The target was an SCP2 domain-containing protein from Alphaproteobacteria, possibly a single domain of a longer chain.

Target sequence: MTFEDLSPQQLLSALATYLEKEVSGASPIGAILKFEYPDGGWLVIDGTGSTNRISQKDEDADCVVSLPLETHAQMLRFELDQTTAFREGRMRIKGNIAVALRLAPLISKAFRIPGEDA

The starting design was a helical minibinder of 74 residues: MSDEEKFRKDVEEMRRQLEQYLRAMGPISEENLRFLAMVIADIKYDEEPMGGVSKEELERLMVEEAKKIKAELT

Computed backbone of the complex, before any changes:
């Protein structure tokens, strides 16, 4: 089973769980970063407090990254680099770009779904 | 303001943004440097399309400007 077998809602939930594990114990990013998915839903990293908090609500953000759920999963698995995704028109970014670039250093493990790591 | 003068001002604004980002971020990989420059160019182009220059041409220009700024900061 791969992430491509998941419904969009299942994949969004899996990404939310993964990101919370990767960022909740890390230094706060100091701003609000929103991922906006054309296939539906949002992931918001609110790093304005003492920790990074994840939500799935559409909120105002300092930086908005728009990309398909599957594209984001590929990037978080280290299978697609950000320059390729950008050049191919698969990713757009609005707002404070530095906020988006603060996430990558916090990501230490590739995204995996349950059963993939068995 | 002439189209040429506006273009120069827009490029200078993007150069200032690049410098601000690069100073704040410290060391940056070549991949992230190119990405930063390309995104800044695309955001500006989408807000105010520039006559006589394609989006890809502006991206290439700003990638080269980012390399110059990084060299100046080292």
């Amino acid at each position: 089973m791969t992430f491509e077998d998941l419904s969009p809602q299942q994949l969004l939930s899996a990404l939310a769980t993964y990101l919370e594990k990767e960022v909740s114990g890390a230094s706060p990013i100091g701003a609000i970063l929103k991922f906006e998915y054309p296939d539906g839903g949002w992931l918001v990293i609110d790093g304005t407090g003492s920790t990074n908090r994840i939500s799935q609500k559409d909120e105002d953000a300092d930086c908005v990254v728009s990309l398909p759920l599957e594209t984001h999963a590929q990037m978080l698995r280290f299978e697609l680099d950000q320059t390729t995704a950008f050049r191919e028109g698969r990713m757009r970014i609005k707002g404070n770009i530095a906020v988006a670039l603060r996430l990558a250093p916090l990501i230490s493990k590739a995204f995996r779904i349950p059963g993939e790591d068995a | 303001m002439s189209d040429e003068e506006k273009f120069r001002k827009d490029v200078e604004e993007m150069r200032r943004q690049l410098e601000q980002y690069l100073r704040a971020m410290g060391p940056i990989s070549e991949e992230n440097l190119r990405f930063l420059a390309m995104v800044i160019a695309d955001i500006k182009y989408d807000e105010e399309p520039m006559g006589g220059v394609s989006k890809e041409e502006l991206e290439r220009l700003m990638v080269e400007e980012a390399k110059k700024i990084k060299a100046e900061l080292t």

The site combined a target helix bearing Q82, T83, F86 and R87, a stretch containing M91 and the strand residue I93, and another helix bearing I97, A98 and L101. The binder met this largely nonpolar surface with its first and second helices. All structures and binding effects described here were computed, not measured. Each candidate was compared with the parent, the best design up to that point, and every mutation was made in the binder.

The first candidate combined E to A at position 31, in the second helix, with E to K at position 59, in the third. E31 had lain near the target's similarly charged D81, and E59 had grazed F86 and R87. Carrying these mutations, the binder was predicted to interact more weakly than the parent. Neither new residue made steady contact, and binder M38 lost its packing on R87. Placing a positive lysine near that arginine may have outweighed any relief of repulsion.

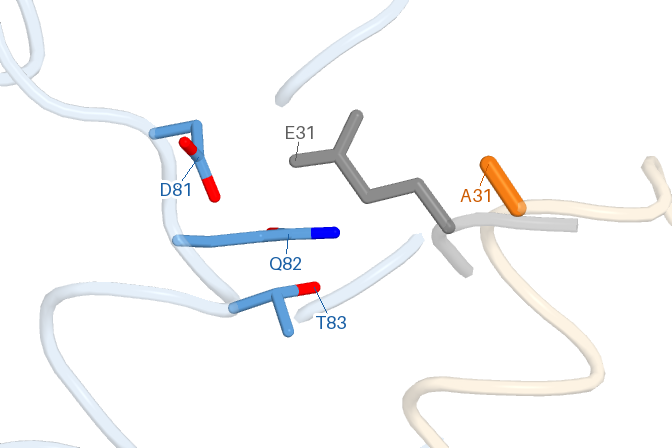
E to A at position 31 near target D81, Q82 and T83, with the old side chain gray, the new one orange and target residues blue. The close-ups each come from a single predicted structure, whose polar contacts are dashed; only those that persist from model to model count as bonds in the text.

Next came D to F at position 42, in the second helix, where the aspartate had rested against the target's F86. When this mutation was applied, modelled binding strengthened greatly, and the candidate became the parent. F42 packed against both F86 and R87. An aromatic ring probably suited this surface better than a carboxylate, which is costly to strip of water.

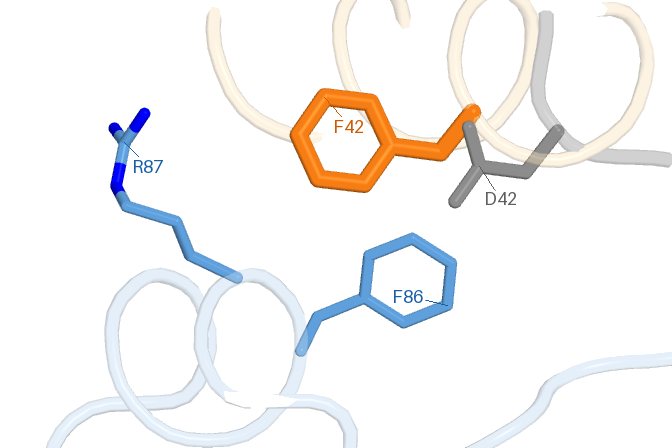
D to F at position 42, with target F86 and R87.

The following candidate made V to W at position 39, F to V at position 42 and I to Y at position 43. V39 had sat against the target's F86, I93 and I97, F42 against F86 and R87, and I43 at the edge of I93. With these mutations, predicted affinity fell. W39 kept valine's partners and hydrogen-bonded to the I93 backbone, but V42 reached only F86 and Y43 made no steady contact. Binder Y21 and L36 also lost contacts with I97, suggesting that the bulky tryptophan disturbed the fit.

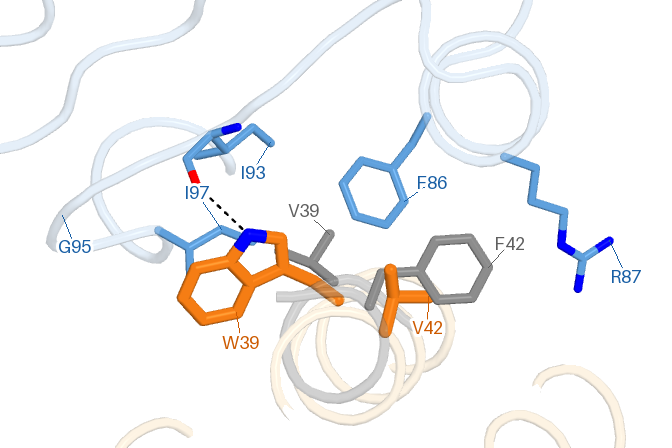
V to W at position 39 and F to V at position 42, with target F86, R87, I93 and I97.

Y to A at position 21, in the first helix, was combined with E to L at position 31 and E to Q at position 59. Y21 had packed on the target's N96, I97 and A98 and hydrogen-bonded to the backbone of G95 and I97. E31 had no steady partner in this parent, while E59 formed a salt bridge with R87. The predicted result was much poorer binding. A21 only brushed A98, L31 stayed free, and Q59 hydrogen-bonded to R87. Removing the well-connected tyrosine was the likeliest cause.

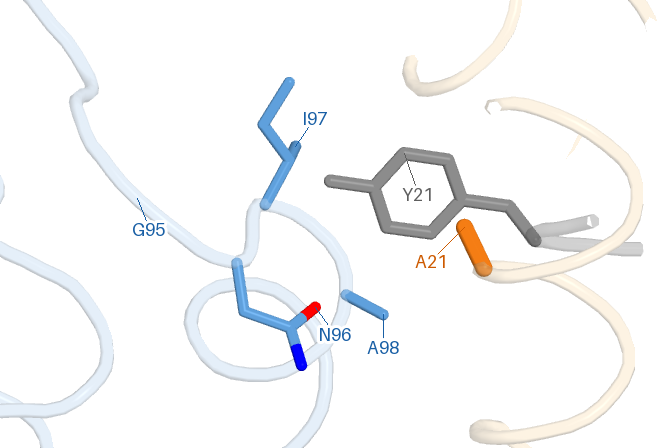
Y to A at position 21, with target G95, N96, I97 and A98.

E to A at position 59 altered only the glutamate paired with the target's R87. Swapping in alanine left an equally good binder in the prediction, and the parent was retained. A59 made no steady contact, but binder E56 took over the salt bridge, which may explain why E59 was dispensable.

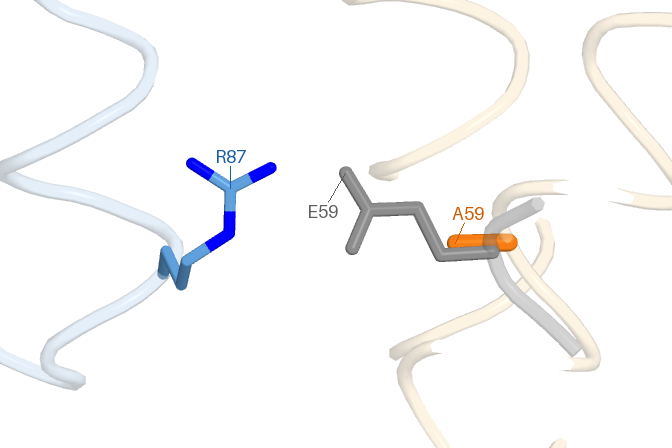
E to A at position 59, with target R87.

Another candidate carried Y to M at position 21, F to R at position 35 and M to Y at position 38. Y21 had engaged the target from G95 to A98. In the second helix, F35 had nestled among Q82, T83, F86, M91, I93 and L101, and M38 had covered T83, F86 and R87. The computed interaction was far weaker than the parent's, and no reliable binding arrangement emerged. Burying a charge in place of F35 was plausibly damaging, though the mutations could not be separated.

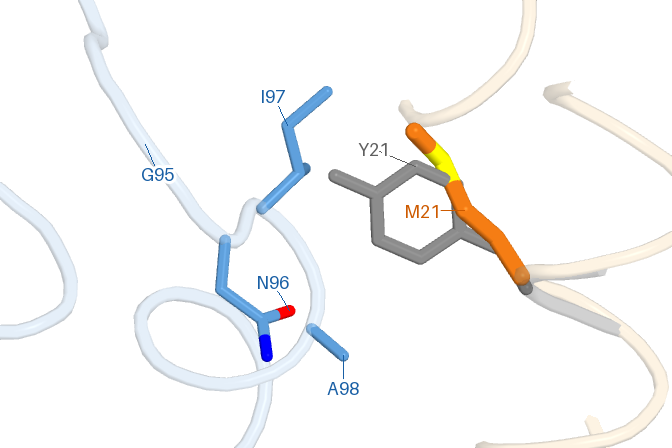
Y to M at position 21, laid onto the parent's pose, with target G95, N96, I97 and A98.

Q to E at position 17 changed a first-helix residue with no steady target contact. Once it was applied, predicted binding strengthened, and this candidate became the parent. E17 had no steady partner either, although binder N32 now packed on the target's L101. The contacts did not clearly explain the gain.

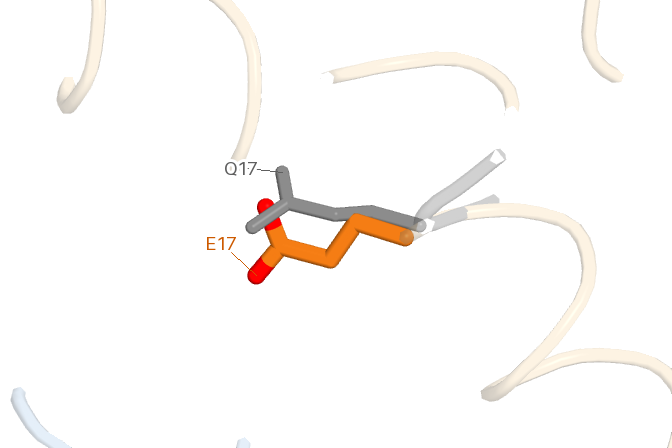
Q to E at position 17, with no target residue close enough to be drawn.

Q to G at position 20 and A to V at position 24, both in the first helix, were then joined by I to V at position 40, in the second. Only I40 had touched the target, lightly, at I97. Expected affinity dropped sharply. G20 made no steady contact, V24 grazed R102 and V40 still grazed I97. Binder L36 gained packing on L101, but N32 lost it, and Y21 lost its hydrogen bond to I97. The helices may have settled differently against the site.

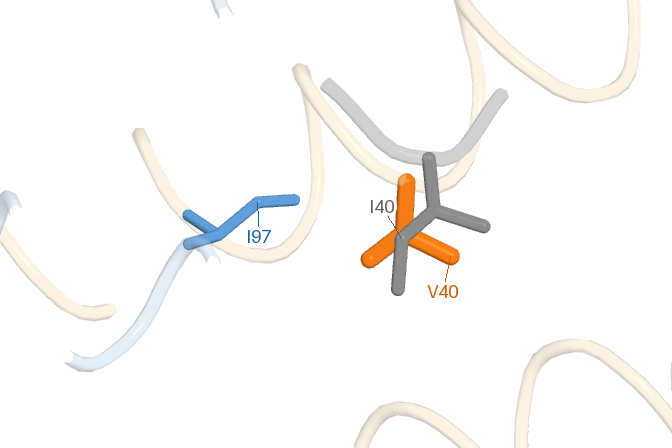
I to V at position 40, with target I97.

Q to G at position 20 was next tested alone, replacing a glutamine that had no steady target partner. In the prediction, binding was essentially unaffected, and the parent stood. Glycine also stayed clear of the target, so this mutation alone did not account for the preceding loss.

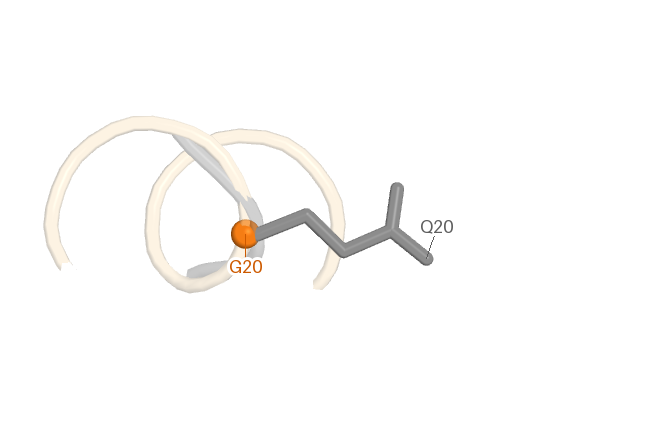
Q to G at position 20, with no target residue close enough to be drawn.

I to N at position 43 replaced a side chain that had just reached the target's I93. Introducing asparagine left a binder of about the same predicted strength, and the parent was kept. N43 hydrogen-bonded to the I93 backbone, perhaps gaining only enough to repay the loss of its bonds to water.

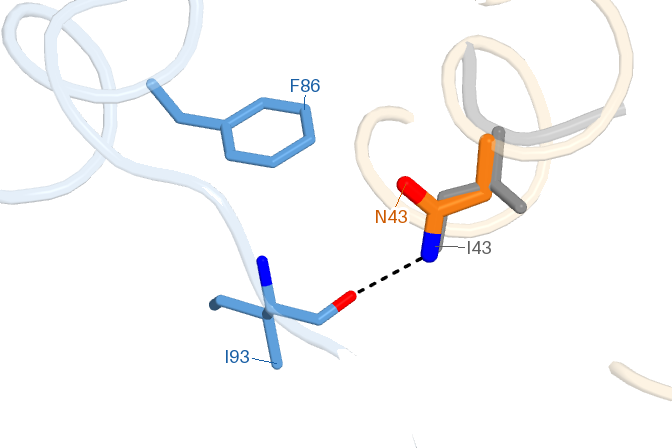
I to N at position 43, with target F86 and I93.

The next candidate brought together Q to G at position 20, A to V at position 24 and I to N at position 43. Of the old residues, only I43 had even grazed the target, at I93. Carrying this set, the binder was predicted to interact more strongly, and it became the parent. N43 again bonded to the I93 backbone, while G20 and V24 made no steady contact. Since G20 and N43 had each been neutral, V24 or the combination probably mattered, for reasons the contacts did not reveal. The result also cast suspicion on V40 in the earlier candidate containing G20 and V24.

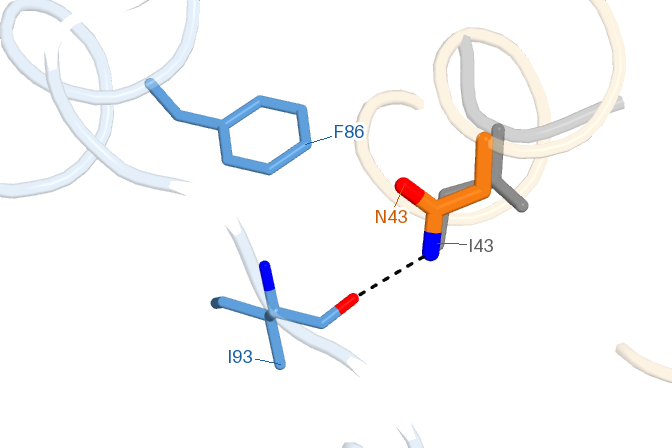
I to N at position 43, with target F86 and I93.

Y to L at position 21 was tried with I to G at position 40 and E to R at position 59. Y21 had held the target from G95 to A98, I40 had brushed I97, and E59 had paired with R87. When these mutations were applied, modelled binding weakened severely, and the binder could not be placed with confidence. The missing tyrosine, a helix-loosening glycine and repulsion from R87 could all have contributed.

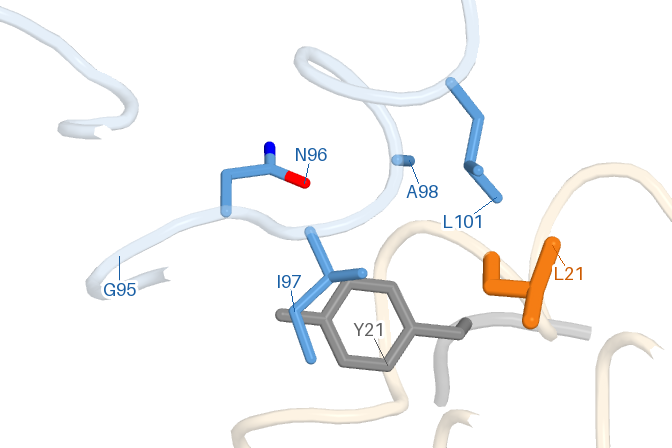
Y to L at position 21, laid onto the parent's pose, with target G95, N96, I97, A98 and L101.

A further candidate made L to A at position 36, M to L at position 38 and E to D at position 59. L36 had packed on the target's I97, M38 on T83, F86 and R87, and E59 had paired with R87. Predicted affinity declined. D59 preserved the salt bridge, but A36 scarcely reached I97 and L38 no longer covered T83. Binder Y21 also lost its bond to I97, and F42 its packing on R87. Shorter side chains in the second helix probably filled the interface less well.

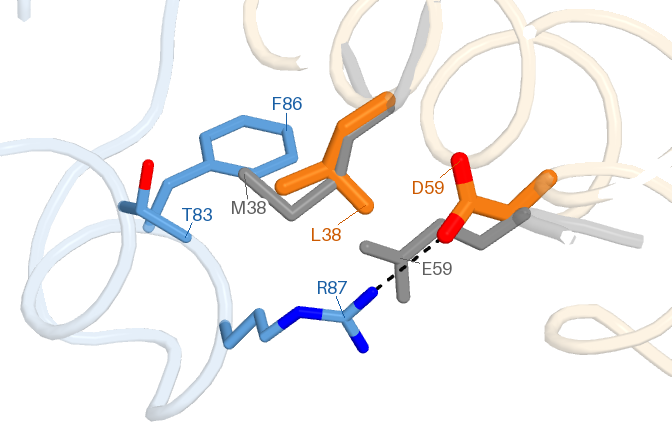
M to L at position 38 and E to D at position 59, with target T83, F86 and R87.

L to Y at position 36 was paired with K to V at position 70, in the third helix. L36 had leaned on the target's I97, while K70 had no steady contact. The computed outcome was improved binding, and both mutations entered the parent. Y36 spread across I97, A98 and L101, V70 stayed off the target, and the binder shifted. Its Y21 gave up N96 and the backbone hydrogen bonds and reached L101, while E17 moved in to pack on N96 and bond to the I97 backbone. Wider nonpolar coverage by Y36 was a likely reason, though it was not tested alone.

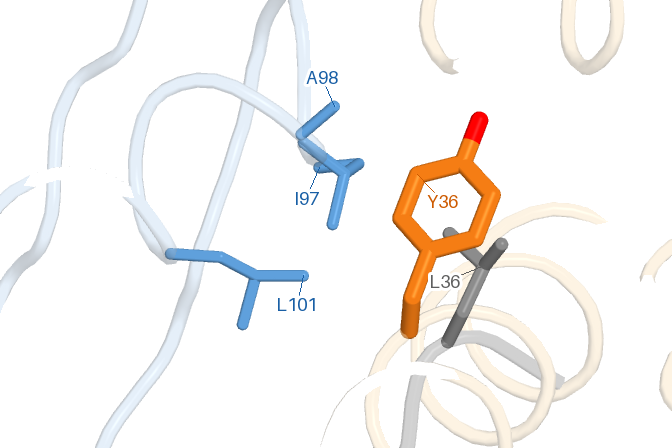
L to Y at position 36, with target I97, A98 and L101.

Y to M at position 36 then replaced the ring lying over the target's I97, A98 and L101. Swapping in methionine gave a comparable binder in the model, so tyrosine stayed. M36 touched the same residues, suggesting that nonpolar reach mattered more than aromaticity.

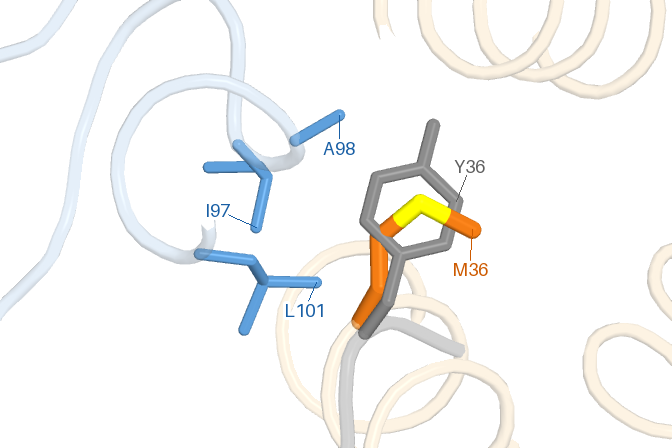
Y to M at position 36, with target I97, A98 and L101.

Next, E to A at position 17 accompanied Y to K at position 21 and F to I at position 42. E17 had engaged the target's N96 and I97, Y21 had packed on A98, L101 and R102, and F42 on F86. The predicted interaction was much weaker than the parent's. I42 still met F86, but A17 lost steady contact and K21 kept only L101. Binder V24, M25 and F35 also lost packing on the target's I29, P105 and L101, respectively. The first helix had apparently lost much of its hold.

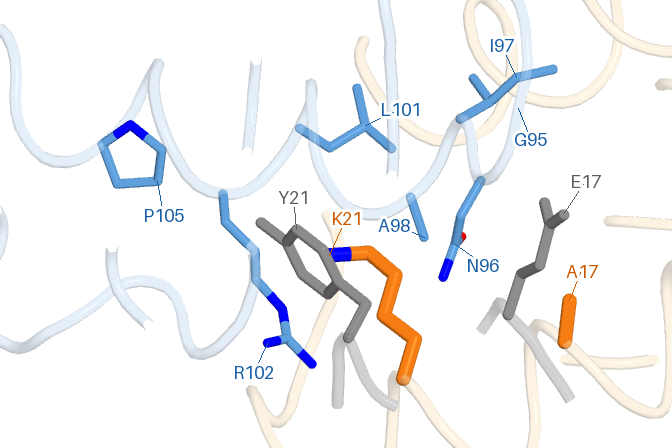
Y to K at position 21 and E to A at position 17, with target residues including N96, I97, A98, L101 and R102.

V to L at position 39 enlarged the residue set against the target's F86, I93 and I97. With leucine in place, contact with the target was expected to weaken. L39 kept the same partners, but binder F35 lost I93 and L101, and Y21 lost A98. As with tryptophan earlier, extra bulk here seemed to displace other side chains from the surface.

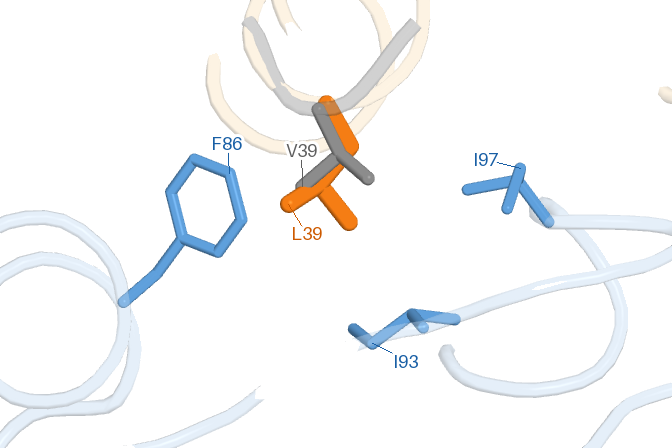
V to L at position 39, with target F86, I93 and I97.

V to D at position 24 was combined with V to T at position 39 and F to R at position 42. V24 had packed on the target's loop residue I29, V39 on F86, I93 and I97, and F42 on F86. Modelled affinity fell. D24 formed a salt bridge with R102, and T39 and R42 kept their predecessors' partners. However, T39 brought a hydroxyl into nonpolar surroundings and R42 put a positive charge beside R87, costs that may have exceeded the gain.

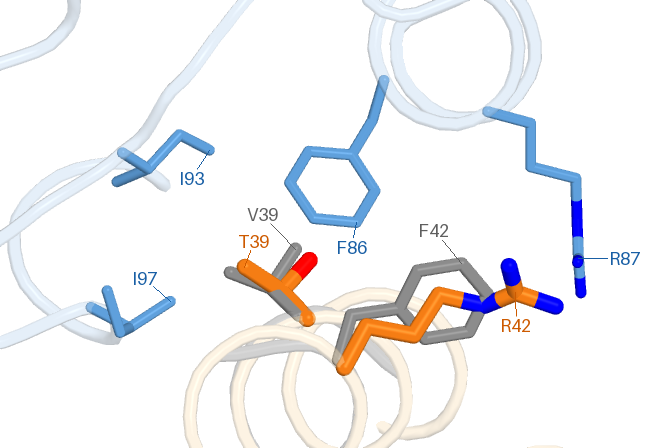
V to T at position 39 and F to R at position 42, with target F86, R87, I93 and I97.

Y to F at position 36 was paired with F to Y at position 42. The old rings had covered the target's I97, A98 and L101, and its F86, respectively. Predicted binding was essentially unchanged, and the parent remained. Both new rings preserved that packing, and Y42 added a hydrogen bond to R87. The hydroxyls appeared to matter little, unless their effects cancelled.

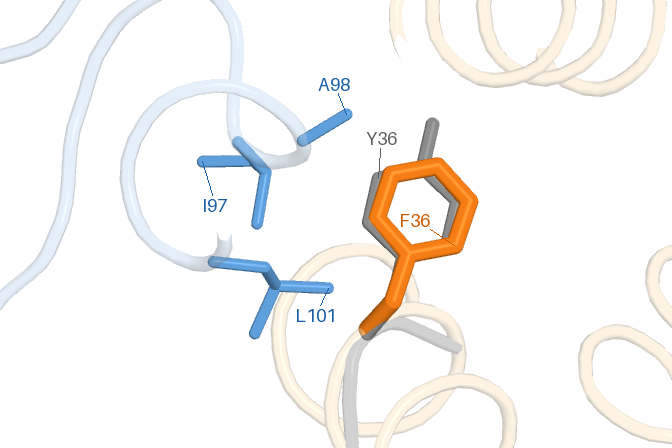
Y to F at position 36, with target I97, A98 and L101.

The best design overall therefore carried the new residues E17, G20, V24, Y36, F42, N43 and V70. It was predicted to bind far better than the starting design, with a confidently modelled interface.

Final sequence: MSDEEKFRKDVEEMRRELEGYLRVMGPISEENLRFYAMVIAFNKYDEEPMGGVSKEELERLMVEEAKKIVAELT

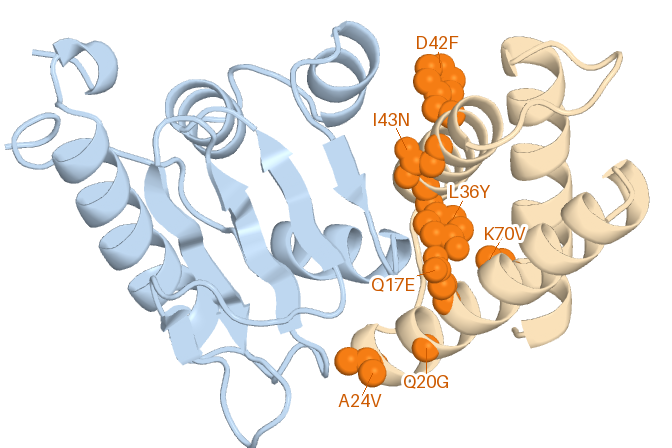
The final complex, with the target pale blue, the binder pale orange and side chains that differ from the start shown as orange spheres.

The predictions favored broad nonpolar coverage by the binder's second helix. That meant F35 set between the target's F86 and L101, M38 over T83, F86 and R87, and an aromatic ring at position 42 against F86. Position 36 suited a large side chain spanning I97, A98 and L101, with tyrosine, methionine and phenylalanine all serving. Position 39 suited the compact valine, and isoleucine was the safer choice at position 40.

In the first helix, every candidate that replaced Y21 was predicted to bind much more weakly, although each carried other mutations. Binder V24 and M25 extended the packing to the target's I29, R102 and P105. Polar contacts bordered this core, with binder E17 and N43 bonding to the target backbone at I97 and I93, N32 bonding to Q82, and the replaceable E59 pairing with R87. The predictions argued against extra bulk at position 39 and, less directly, against positive charge near R87 and small or charged residues in the nonpolar core. They gave little reward for an added hydrogen bond or salt bridge by itself.